Mutations in a minibinder designed against translation initiation factor IF-3

The target is translation initiation factor IF-3 from Borrelia duttonii.

Target sequence: MINRNSGKDRDRSRSGDKELRINHRIKAREVRVIFNDGTQSVLPIEDAIKCARDVELDLVEISPNALPPVCKIIDYGKYKFHQEKRQKEQRKNQKIIKLKEVRMQPKIDTHDLDFKYKNILGFLKEGNKVKVTIRFRGRELAHTHLGYGILESILERVGDSNYVLESPAKMEGKTMFLIIAPKSRK

Starting binder sequence: SKEEEREELLELIQLLFEMSEIIDAAPPERQEKLMDIWKAYLMKKYKLPRFQKMIDIFFKDEKEYLKSQ

Computed backbone of the complex, before any changes:
């Protein structure tokens, strides 16, 4: 049995790794037992445990917050195996989308911009969002509106088929940025 | 073509920022004349209305920046 409920830090939500209470670990004196034929009974905990033992299974508290708590008579080891397998399948299907940043100066020449463009396109093809940032310094701050033209030219070159504009260009402090996301592939 | 327009846009923006630096480094008594000369040059070179507006706004903002010093 894996023990992943040892961390209860608020920043560490670890759903799916919780261990359910079984057998003598169930604290309630009465439980609602759901049998394999779909019938239900409210039983004292000792009788519910005996029912599970008589069929060589476990009494598993599936709804601890119910009144009375709801239990099922199942093989807990087999349940845990299927739960872990289902979580692995969910993680394989889960999209992990990161936010990449590509930074540049407003005086960027076309050669260097080609390099930035290739980086932007590469990140989009990897399935990541991209924050495209222009940093202004000194007297460049008198002409920040020109940054919109630079960002527009980059988006034209990336091509409408390769991105969705998630956040339009805006100034924050000394930077102008936009955020683009990859278009759905396939 | 759109690719040619995009390249002209980037060229113009680069020139505008470079010109701003040169104006800043120039003696104050020459700054306004440099702006007039370069604005006229750029207006002749970049004919699209979009670029004309960009050039006009840039040199207006440049003049205001120099006043704020």
């Amino acid at each position: 049995m894996i023990n992943r409920n040892s961390g209860k830090d608020r920043d560490r939500s670890r759903s799916g790794d919780k261990e359910l209470r079984i057998n003598h670990r169930i604290k309630a004196r009465e439980v609602r037992v759901i049998f394999n034929d779909g019938t239900q009974s409210v039983l004292p905990i000792e009788d519910a445990i005996k029912c599970a033992r008589d069929v060589e299974l476990d009494l598993v508290e599936i709804s601890p917050n119910a009144l009375p708590p709801v239990c099922k008579i199942i093989d807990y080891g087999k349940y845990k195996f299927h739960q872990e397998k289902r979580q692995k399948e969910q993680r394989k299907n889960q999209k992990i989308i990161k936010l990449k940043e590509v930074r540049m100066q407003p005086k960027i020449d076309t050669h260097d911009l080609d390099f930035k463009y290739k980086n932007i396109l590469g990140f989009l093809k990897e399935g990541n969002k991209v924050k495209v940032t222009i940093r202004f310094r000194g007297r460049e701050l008198a002409h920040t509106h020109l940054g919109y033209g630079i960002l527009e030219s980059i988006l034209e070159r990336v091509g409408d088929s390769n991105y969705v504009l998630e956040s339009p260009a805006k100034m924050e402090g000394k930077t102008m940025f936009l955020i683009i996301a990859p278009k759905s592939r396939k | 073509s759109k690719e040619e327009e995009r390249e002209e846009l980037l060229e113009l923006i680069q020139l505008l920022f470079e010109m701003s630096e040169i104006i800043d480094a120039a003696p104050p008594e020459r700054q306004e004349k440099l702006m007039d000369i370069w604005k006229a040059y750029l207006m002749k070179k970049y004919k699209l209305p979009r670029f004309q507006k960009m050039i006009d706004i840039f040199f207006k903002d440049e003049k205001e920046y120099l006043k704020s010093q």

All structures and outcomes below are computed predictions, plausible but not confirmed by measurement.

Round 1. Ser20Met + Ile57Gln changes two binder helices. Ser20, on helix 1, hydrogen-bonds to target Arg139, while Ile57, on helix 3, has no consistent target partner. Predicted binding is essentially unchanged, and the starting design remains the running best. Met20 lies against target Arg139, Glu140 and His143, and Gln57 against target Leu67. The added packing may offset the lost hydrogen bonding.

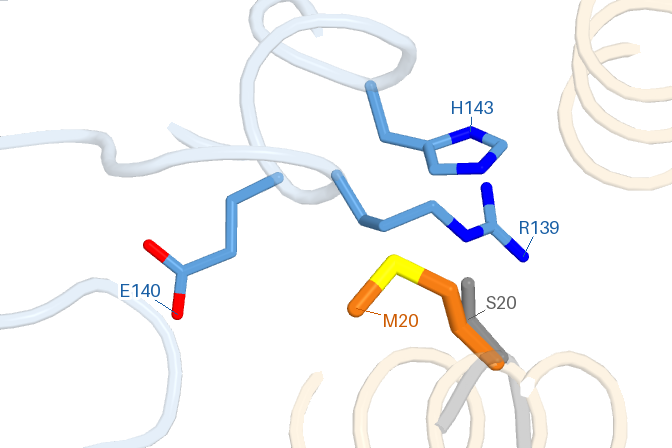
Ser20Met near target Arg139, Glu140 and His143, with the old binder laid onto the new pose (old side chain gray, new orange, target residues blue). Here and below, any dashes link polar atoms that lie close in one sampled model; a bond that most other predictions lack is treated as absent in the text.

Round 2. Leu10Gln + Phe58Val replaces a helix 1 leucine resting on target Leu113, Ile150 and Ser153, and a helix 3 phenylalanine resting on target His143 and Leu146. The pair is predicted to diminish binding greatly. The binder can no longer be placed reliably. A polar amide probably suits the largely nonpolar patch at Leu10 poorly, but either mutation could be responsible.

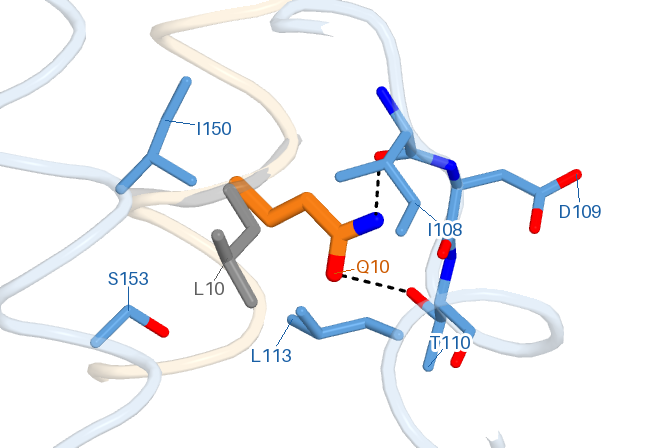
Leu10Gln with nearby target residues, including Leu113, Ile150 and Ser153.

Round 3. Leu9Arg puts a long, positive side chain on helix 1, where leucine touches target Gly149. The variant is predicted to bind more weakly than the running best. Arg9 keeps that contact, forms salt bridges with target Glu152 and Glu156, and hydrogen-bonds to target Ser153. These apparently complementary contacts do not explain the decline.

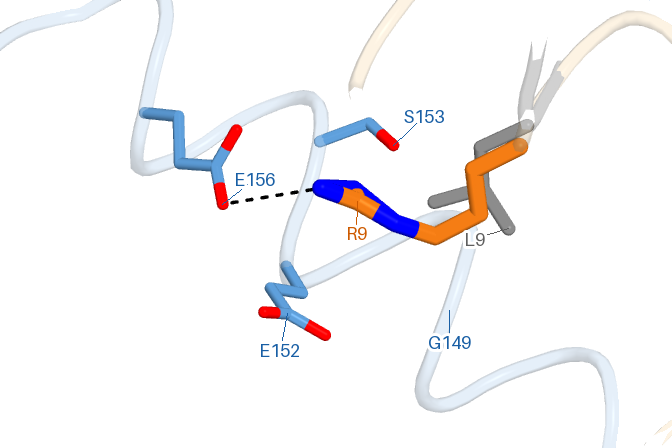
Leu9Arg beside target Gly149, Glu152, Ser153 and Glu156.

Round 4. Phe58Ser exchanges the ring that meets target His143 and Leu146 for a small hydroxyl side chain. The mutation is predicted to boost binding and is carried forward. Ser58 only grazes the target, but binder Ser20 gains a hydrogen bond to target His143, and binder Asp61 gains one to target His145. Removing the ring may give these histidines room to find polar partners.

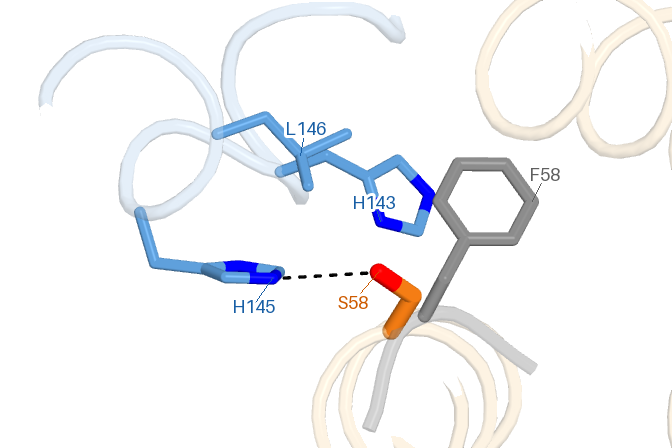
Phe58Ser beside target His143, His145 and Leu146.

Round 5. Leu9Arg is now made in the Ser58 design, where Leu9 still contacts target Gly149. The calculation shows no clear preference, so leucine stays. Arg9 again reaches target Glu152, Ser153 and Glu156. The cost of ordering and desolvating a flexible, charged side chain may cancel the gain, and the contrast with round 3 suggests that the balance depends on the rest of the binder.

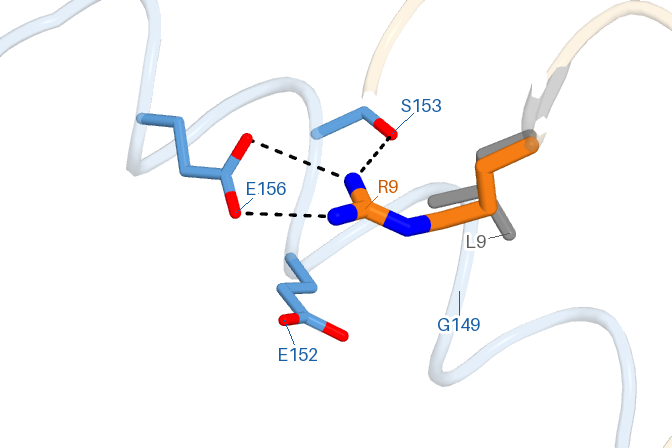
Leu9Arg with target Gly149, Glu152, Ser153 and Glu156.

Round 6. Glu62Leu removes a helix 3 carboxylate that hydrogen-bonds to target His143. This design is predicted to bind far more weakly. Leu62 sits against the histidine, but its side chain cannot accept a hydrogen bond, and binder Arg50 loses its salt bridge to target Glu152. Nonpolar contact seems a poor substitute for the glutamate's polar interaction.

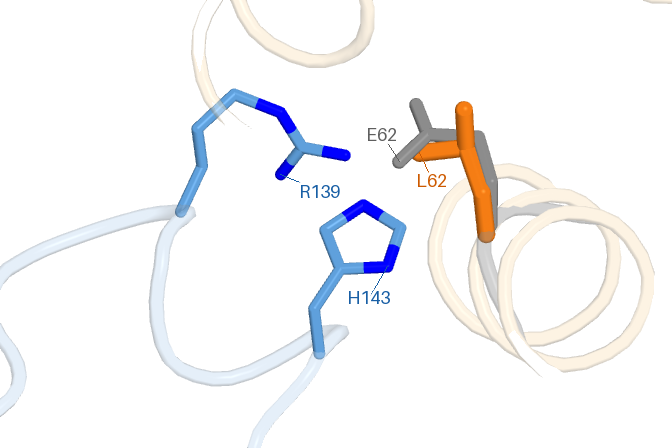
Glu62Leu near target Arg139 and His143, with the old binder superposed on the new pose.

Round 7. Leu15Met + Glu62Leu again replaces the glutamate bonded to target His143, along with a helix 1 leucine that makes no lasting target contact. The combination is strongly disfavored by the calculation. No dependable arrangement of the complex emerges. Given round 6, Glu62Leu is the likely cause, while the effect of Met15 itself is unknown.

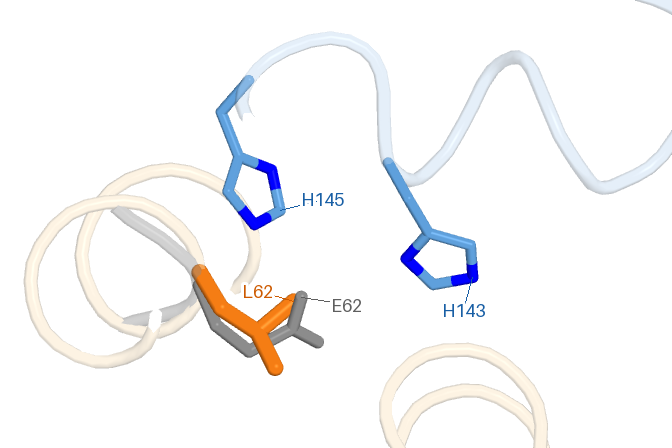
Glu62Leu near target His143 and His145, with the old binder superposed on the new pose.

Round 8. Gln14Asn shortens a helix 1 side chain that hydrogen-bonds to the backbone of target Pro106 and lies along target Lys107. Predicted binding hardly moves, and the running best stands. Asn14 loses the hydrogen bond and merely brushes target Lys107 and Ile108, while binder Glu21 gains a salt bridge to target Arg139. The lost bond may be worth little, or may be compensated elsewhere.

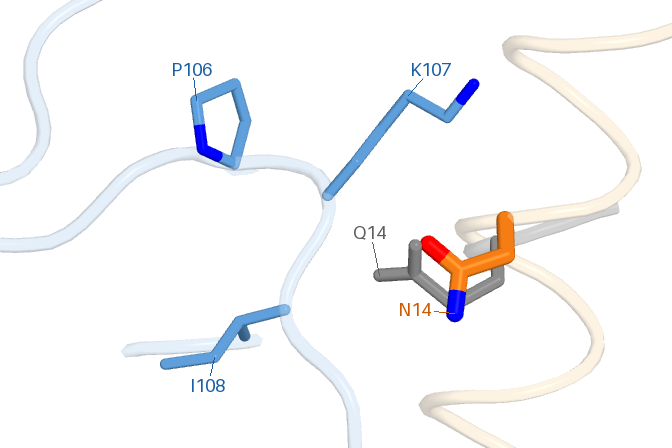
Gln14Asn beside target Pro106, Lys107 and Ile108.

Round 9. Leu9Arg + Gln14Lys places positive charges where leucine meets target Gly149 and glutamine meets target Pro106 and Lys107. The variant is predicted to bind more tightly and becomes the running best. Arg9 bridges to target Glu152 and Glu156 and hydrogen-bonds to Ser153, whereas Lys14 only skims target Lys107 and Asp109. Binder Met54 also comes against target Leu146. Since Leu9Arg alone makes little difference in round 5, the gain appears to involve the change at position 14, alone or in concert with the arginine.

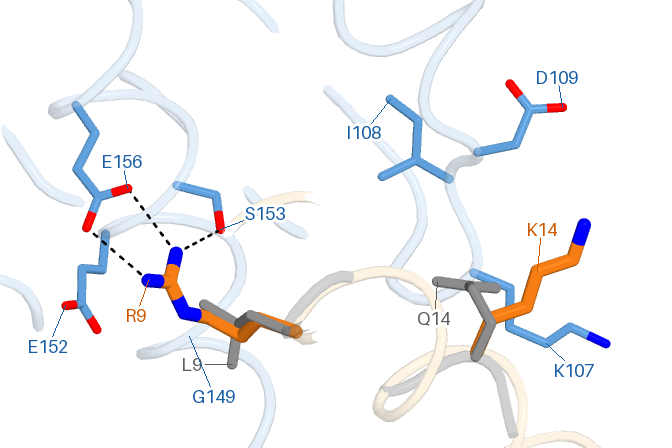
Leu9Arg + Gln14Lys with target residues including Lys107, Asp109, Glu152 and Glu156.

Round 10. Glu21Asp + Ser58Phe shortens the helix 1 acid paired with target Lys107 and restores the ring in place of a serine that now hydrogen-bonds to target His145. Together they are predicted to diminish binding. Asp21 keeps the salt bridge, Phe58 returns to target His143 and Leu146, and binder Ser20 loses its hydrogen bond to His143. This mirrors round 4 and points to the ring, although Asp21 may contribute.

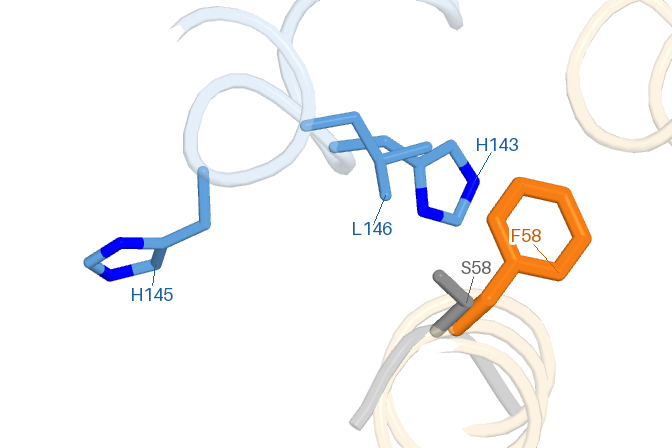
Ser58Phe beside target His143, His145 and Leu146.

Round 11. Glu62Leu is applied to the design carrying Arg9 and Lys14, in which Glu62 still hydrogen-bonds to target His143. It is heavily disfavored by the calculation. Leucine touches His143 without bonding to it, and on helix 1, Arg6 and Arg9 lose contact with target Ser153 and Gly149, respectively. The glutamate may therefore help to seat the binder as a whole.

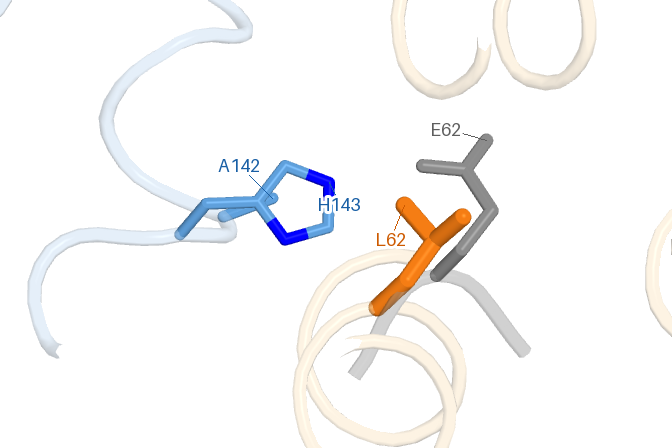
Glu62Leu beside target Ala142 and His143.

Round 12. Ile13Tyr enlarges a helix 1 residue nestled against target Leu146, Gly149 and Ile150. Binding is predicted to be much weaker. The model finds no trustworthy placement for the binder. The likely reason is that a surface closely fitted by isoleucine cannot accommodate a bulky ring with a polar tip.

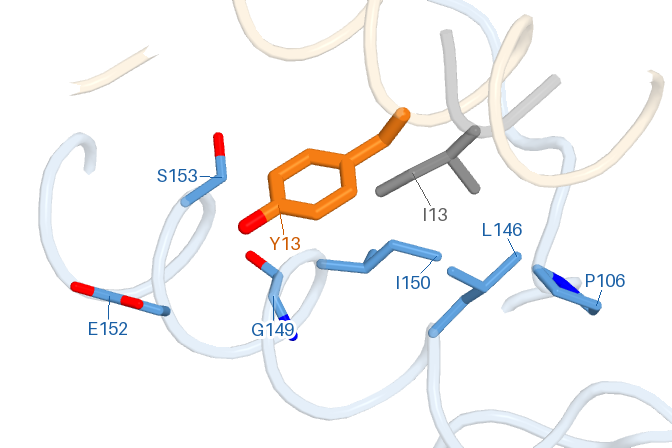
Ile13Tyr with surrounding target residues, including Leu146, Gly149 and Ile150.

Round 13. Lys14Thr substitutes a short, neutral side chain for a lysine in glancing contact with target Lys107 and Asp109. The two designs are predicted to bind about equally, and lysine is retained. Thr14 rests against target Lys107, while binder Arg50 and Ser58 lose their polar links to target Glu152 and His145, respectively. A positive charge at position 14 thus seems unnecessary for the gain in round 9.

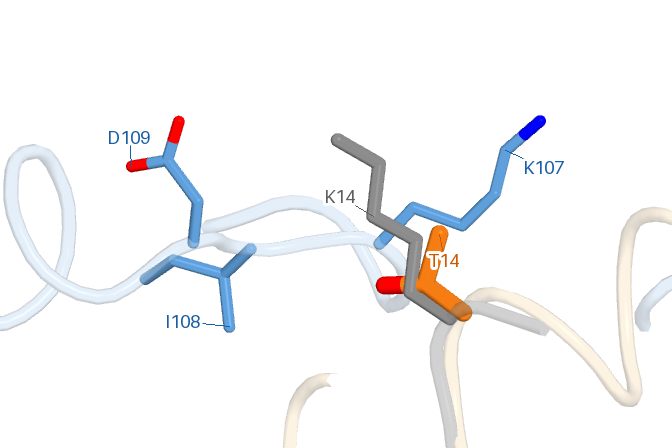
Lys14Thr beside target Lys107, Ile108 and Asp109.

Round 14. Arg9Leu reverts the arginine that engages target Gly149, Glu152, Ser153 and Glu156, leaving Lys14 in place. The reversion is predicted to diminish binding. Leu9 keeps only the Gly149 contact, binder Arg6 and Leu10 leave target Ser153, and binder Met54 leaves target Leu146. Arginine does contribute in this background, probably through its polar network, although the same network brings no benefit in rounds 3 and 5.

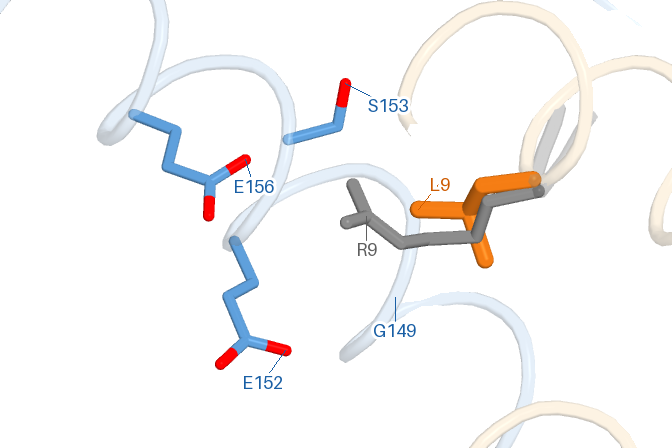
Arg9Leu beside target Gly149, Glu152, Ser153 and Glu156.

Round 15. Glu18Asp trims one methylene from a helix 1 acid that scarcely contacts target Lys107. The mutation is favored by the calculation and joins the running best. Asp18 forms a salt bridge with that lysine, alongside binder Glu21. Because the charge is unchanged, the advantage probably comes from a better placed, less mobile carboxylate.

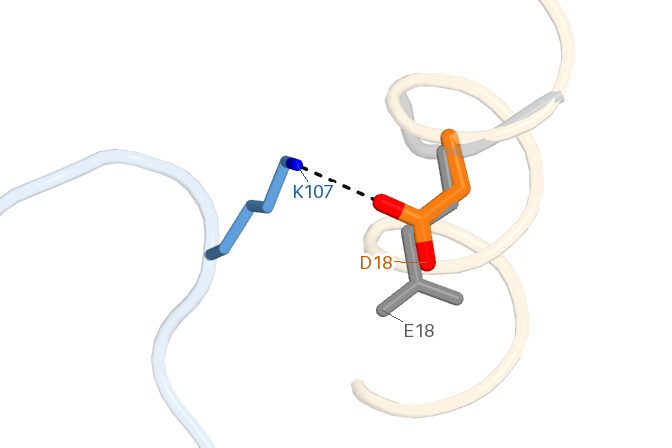
Glu18Asp beside target Lys107.

Round 16. Ile57Gln introduces an amide on helix 3, where isoleucine now leans on target His145. Predicted binding stays much the same, and the mutation is not kept. Gln57 has no persistent target partner, and binder Arg50 moves near the similarly charged target Arg32. The isoleucine's contact appears to be dispensable.

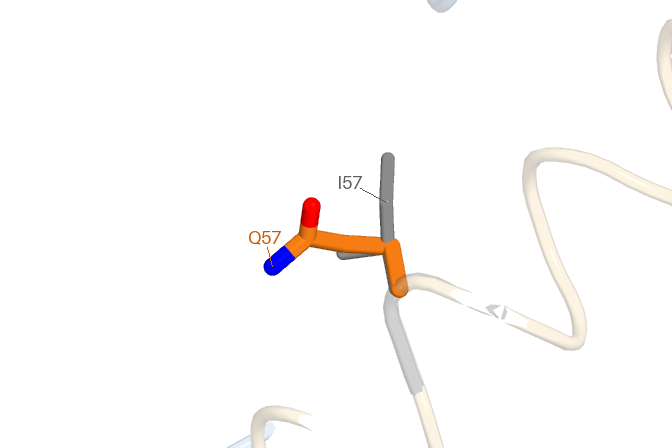
Ile57Gln, with the old binder superposed on the new pose and no target residue close enough to be drawn.

Round 17. Met54Leu + Glu62Asp makes two conservative changes on helix 3, where methionine contacts target Leu146 and glutamate hydrogen-bonds to target His143. The variant is predicted to bind far more weakly. Both interactions survive, and Asp62 adds a salt bridge to target Arg139, so the local contacts do not account for the loss. Altered contacts at binder Arg6, Glu7 and Arg9 suggest a shift in seating, which either mutation could cause.

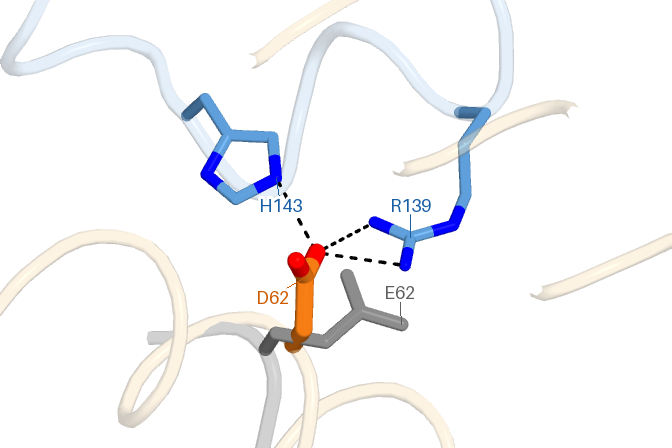
Glu62Asp beside target Arg139 and His143.

Round 18. Arg9Asn puts a short, neutral amide in place of the arginine that bridges to target Glu152 and Glu156 and bonds to Ser153. It is predicted to diminish binding sharply. Asn9 hydrogen-bonds to target Ser153 and the backbone of Gly149, but the salt bridges vanish, and binder Leu10 lifts away from target Leu113 and Ser153. In this design, hydrogen bonding apparently cannot replace arginine's charge and reach.

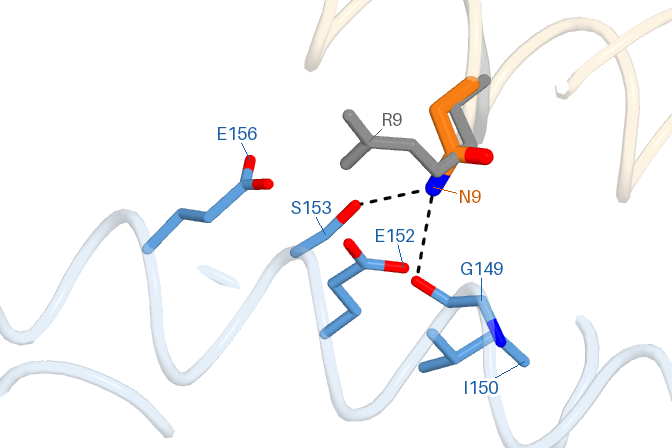
Arg9Asn with target residues including Gly149, Glu152, Ser153 and Glu156.

Round 19. Leu10Ile changes the branching of the side chain that sits on target Leu113 and Ser153. The calculation is largely indifferent, and leucine remains. Ile10 keeps both partners and also touches target Asp109, Thr110 and Ile150, while binder Arg9 loses its salt bridge to target Glu152. Either aliphatic residue seems to serve, and the broader contact brings no net predicted gain.

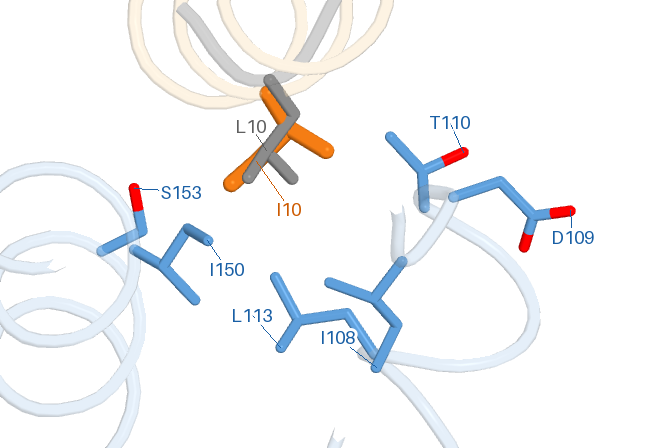
Leu10Ile with target residues including Asp109, Thr110, Leu113, Ile150 and Ser153.

The best design overall is that of round 15, which carries Leu9Arg + Gln14Lys + Glu18Asp + Phe58Ser. It is predicted to bind far more tightly than the starting design, and its interface is modelled with moderate confidence.

Final binder sequence: SKEEEREERLELIKLLFDMSEIIDAAPPERQEKLMDIWKAYLMKKYKLPRFQKMIDISFKDEKEYLKSQ

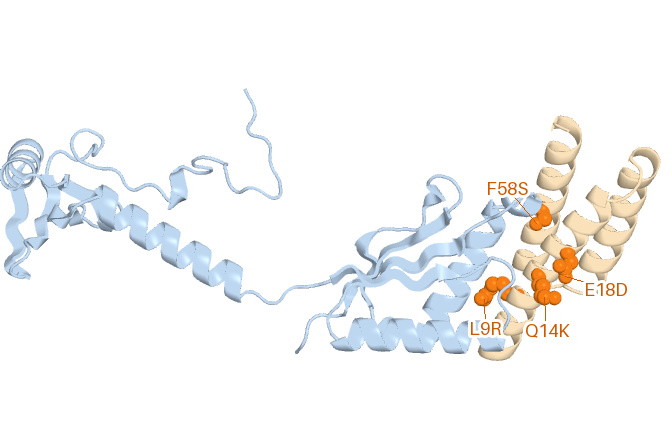
The final complex, with the target pale blue, the binder pale orange and the side chains that differ from the start shown as orange spheres.

The predictions favor a binder whose helix 1 offers a nonpolar centre flanked by charges. Binder Leu10 rests on target Leu113, and binder Ile13, Leu16 and Phe17 gather around target Leu146. Position 10 accepts leucine or isoleucine, while glutamine there is seen only in a strongly disfavored pair. Position 13 favors isoleucine over the bulkier tyrosine. The roles of Leu16 and Phe17 are inferred from contacts alone.

On one side of this centre, the predictions favor arginine at binder position 9, facing target Glu152 and Glu156. This preference depends on context, appearing only once Phe58 and Gln14 have been replaced. On the other side, acidic residues meet the target's basic loops: aspartate is preferred to glutamate at binder position 18, opposite target Lys107, and binder Glu21 and Asp24 pair with target Lys107 and Arg139. Binder position 14 takes lysine or threonine about equally.

On helix 3, the calculation favors glutamate at position 62, hydrogen-bonded to target His143, and a small, polar serine at position 58, while position 57 tolerates isoleucine or glutamine. It argues against leucine at 62, phenylalanine at 58, and even the conservative pair Met54Leu + Glu62Asp. Around target His143 and His145, the predictions appear to favor room and well-placed polar partners over added hydrophobic bulk.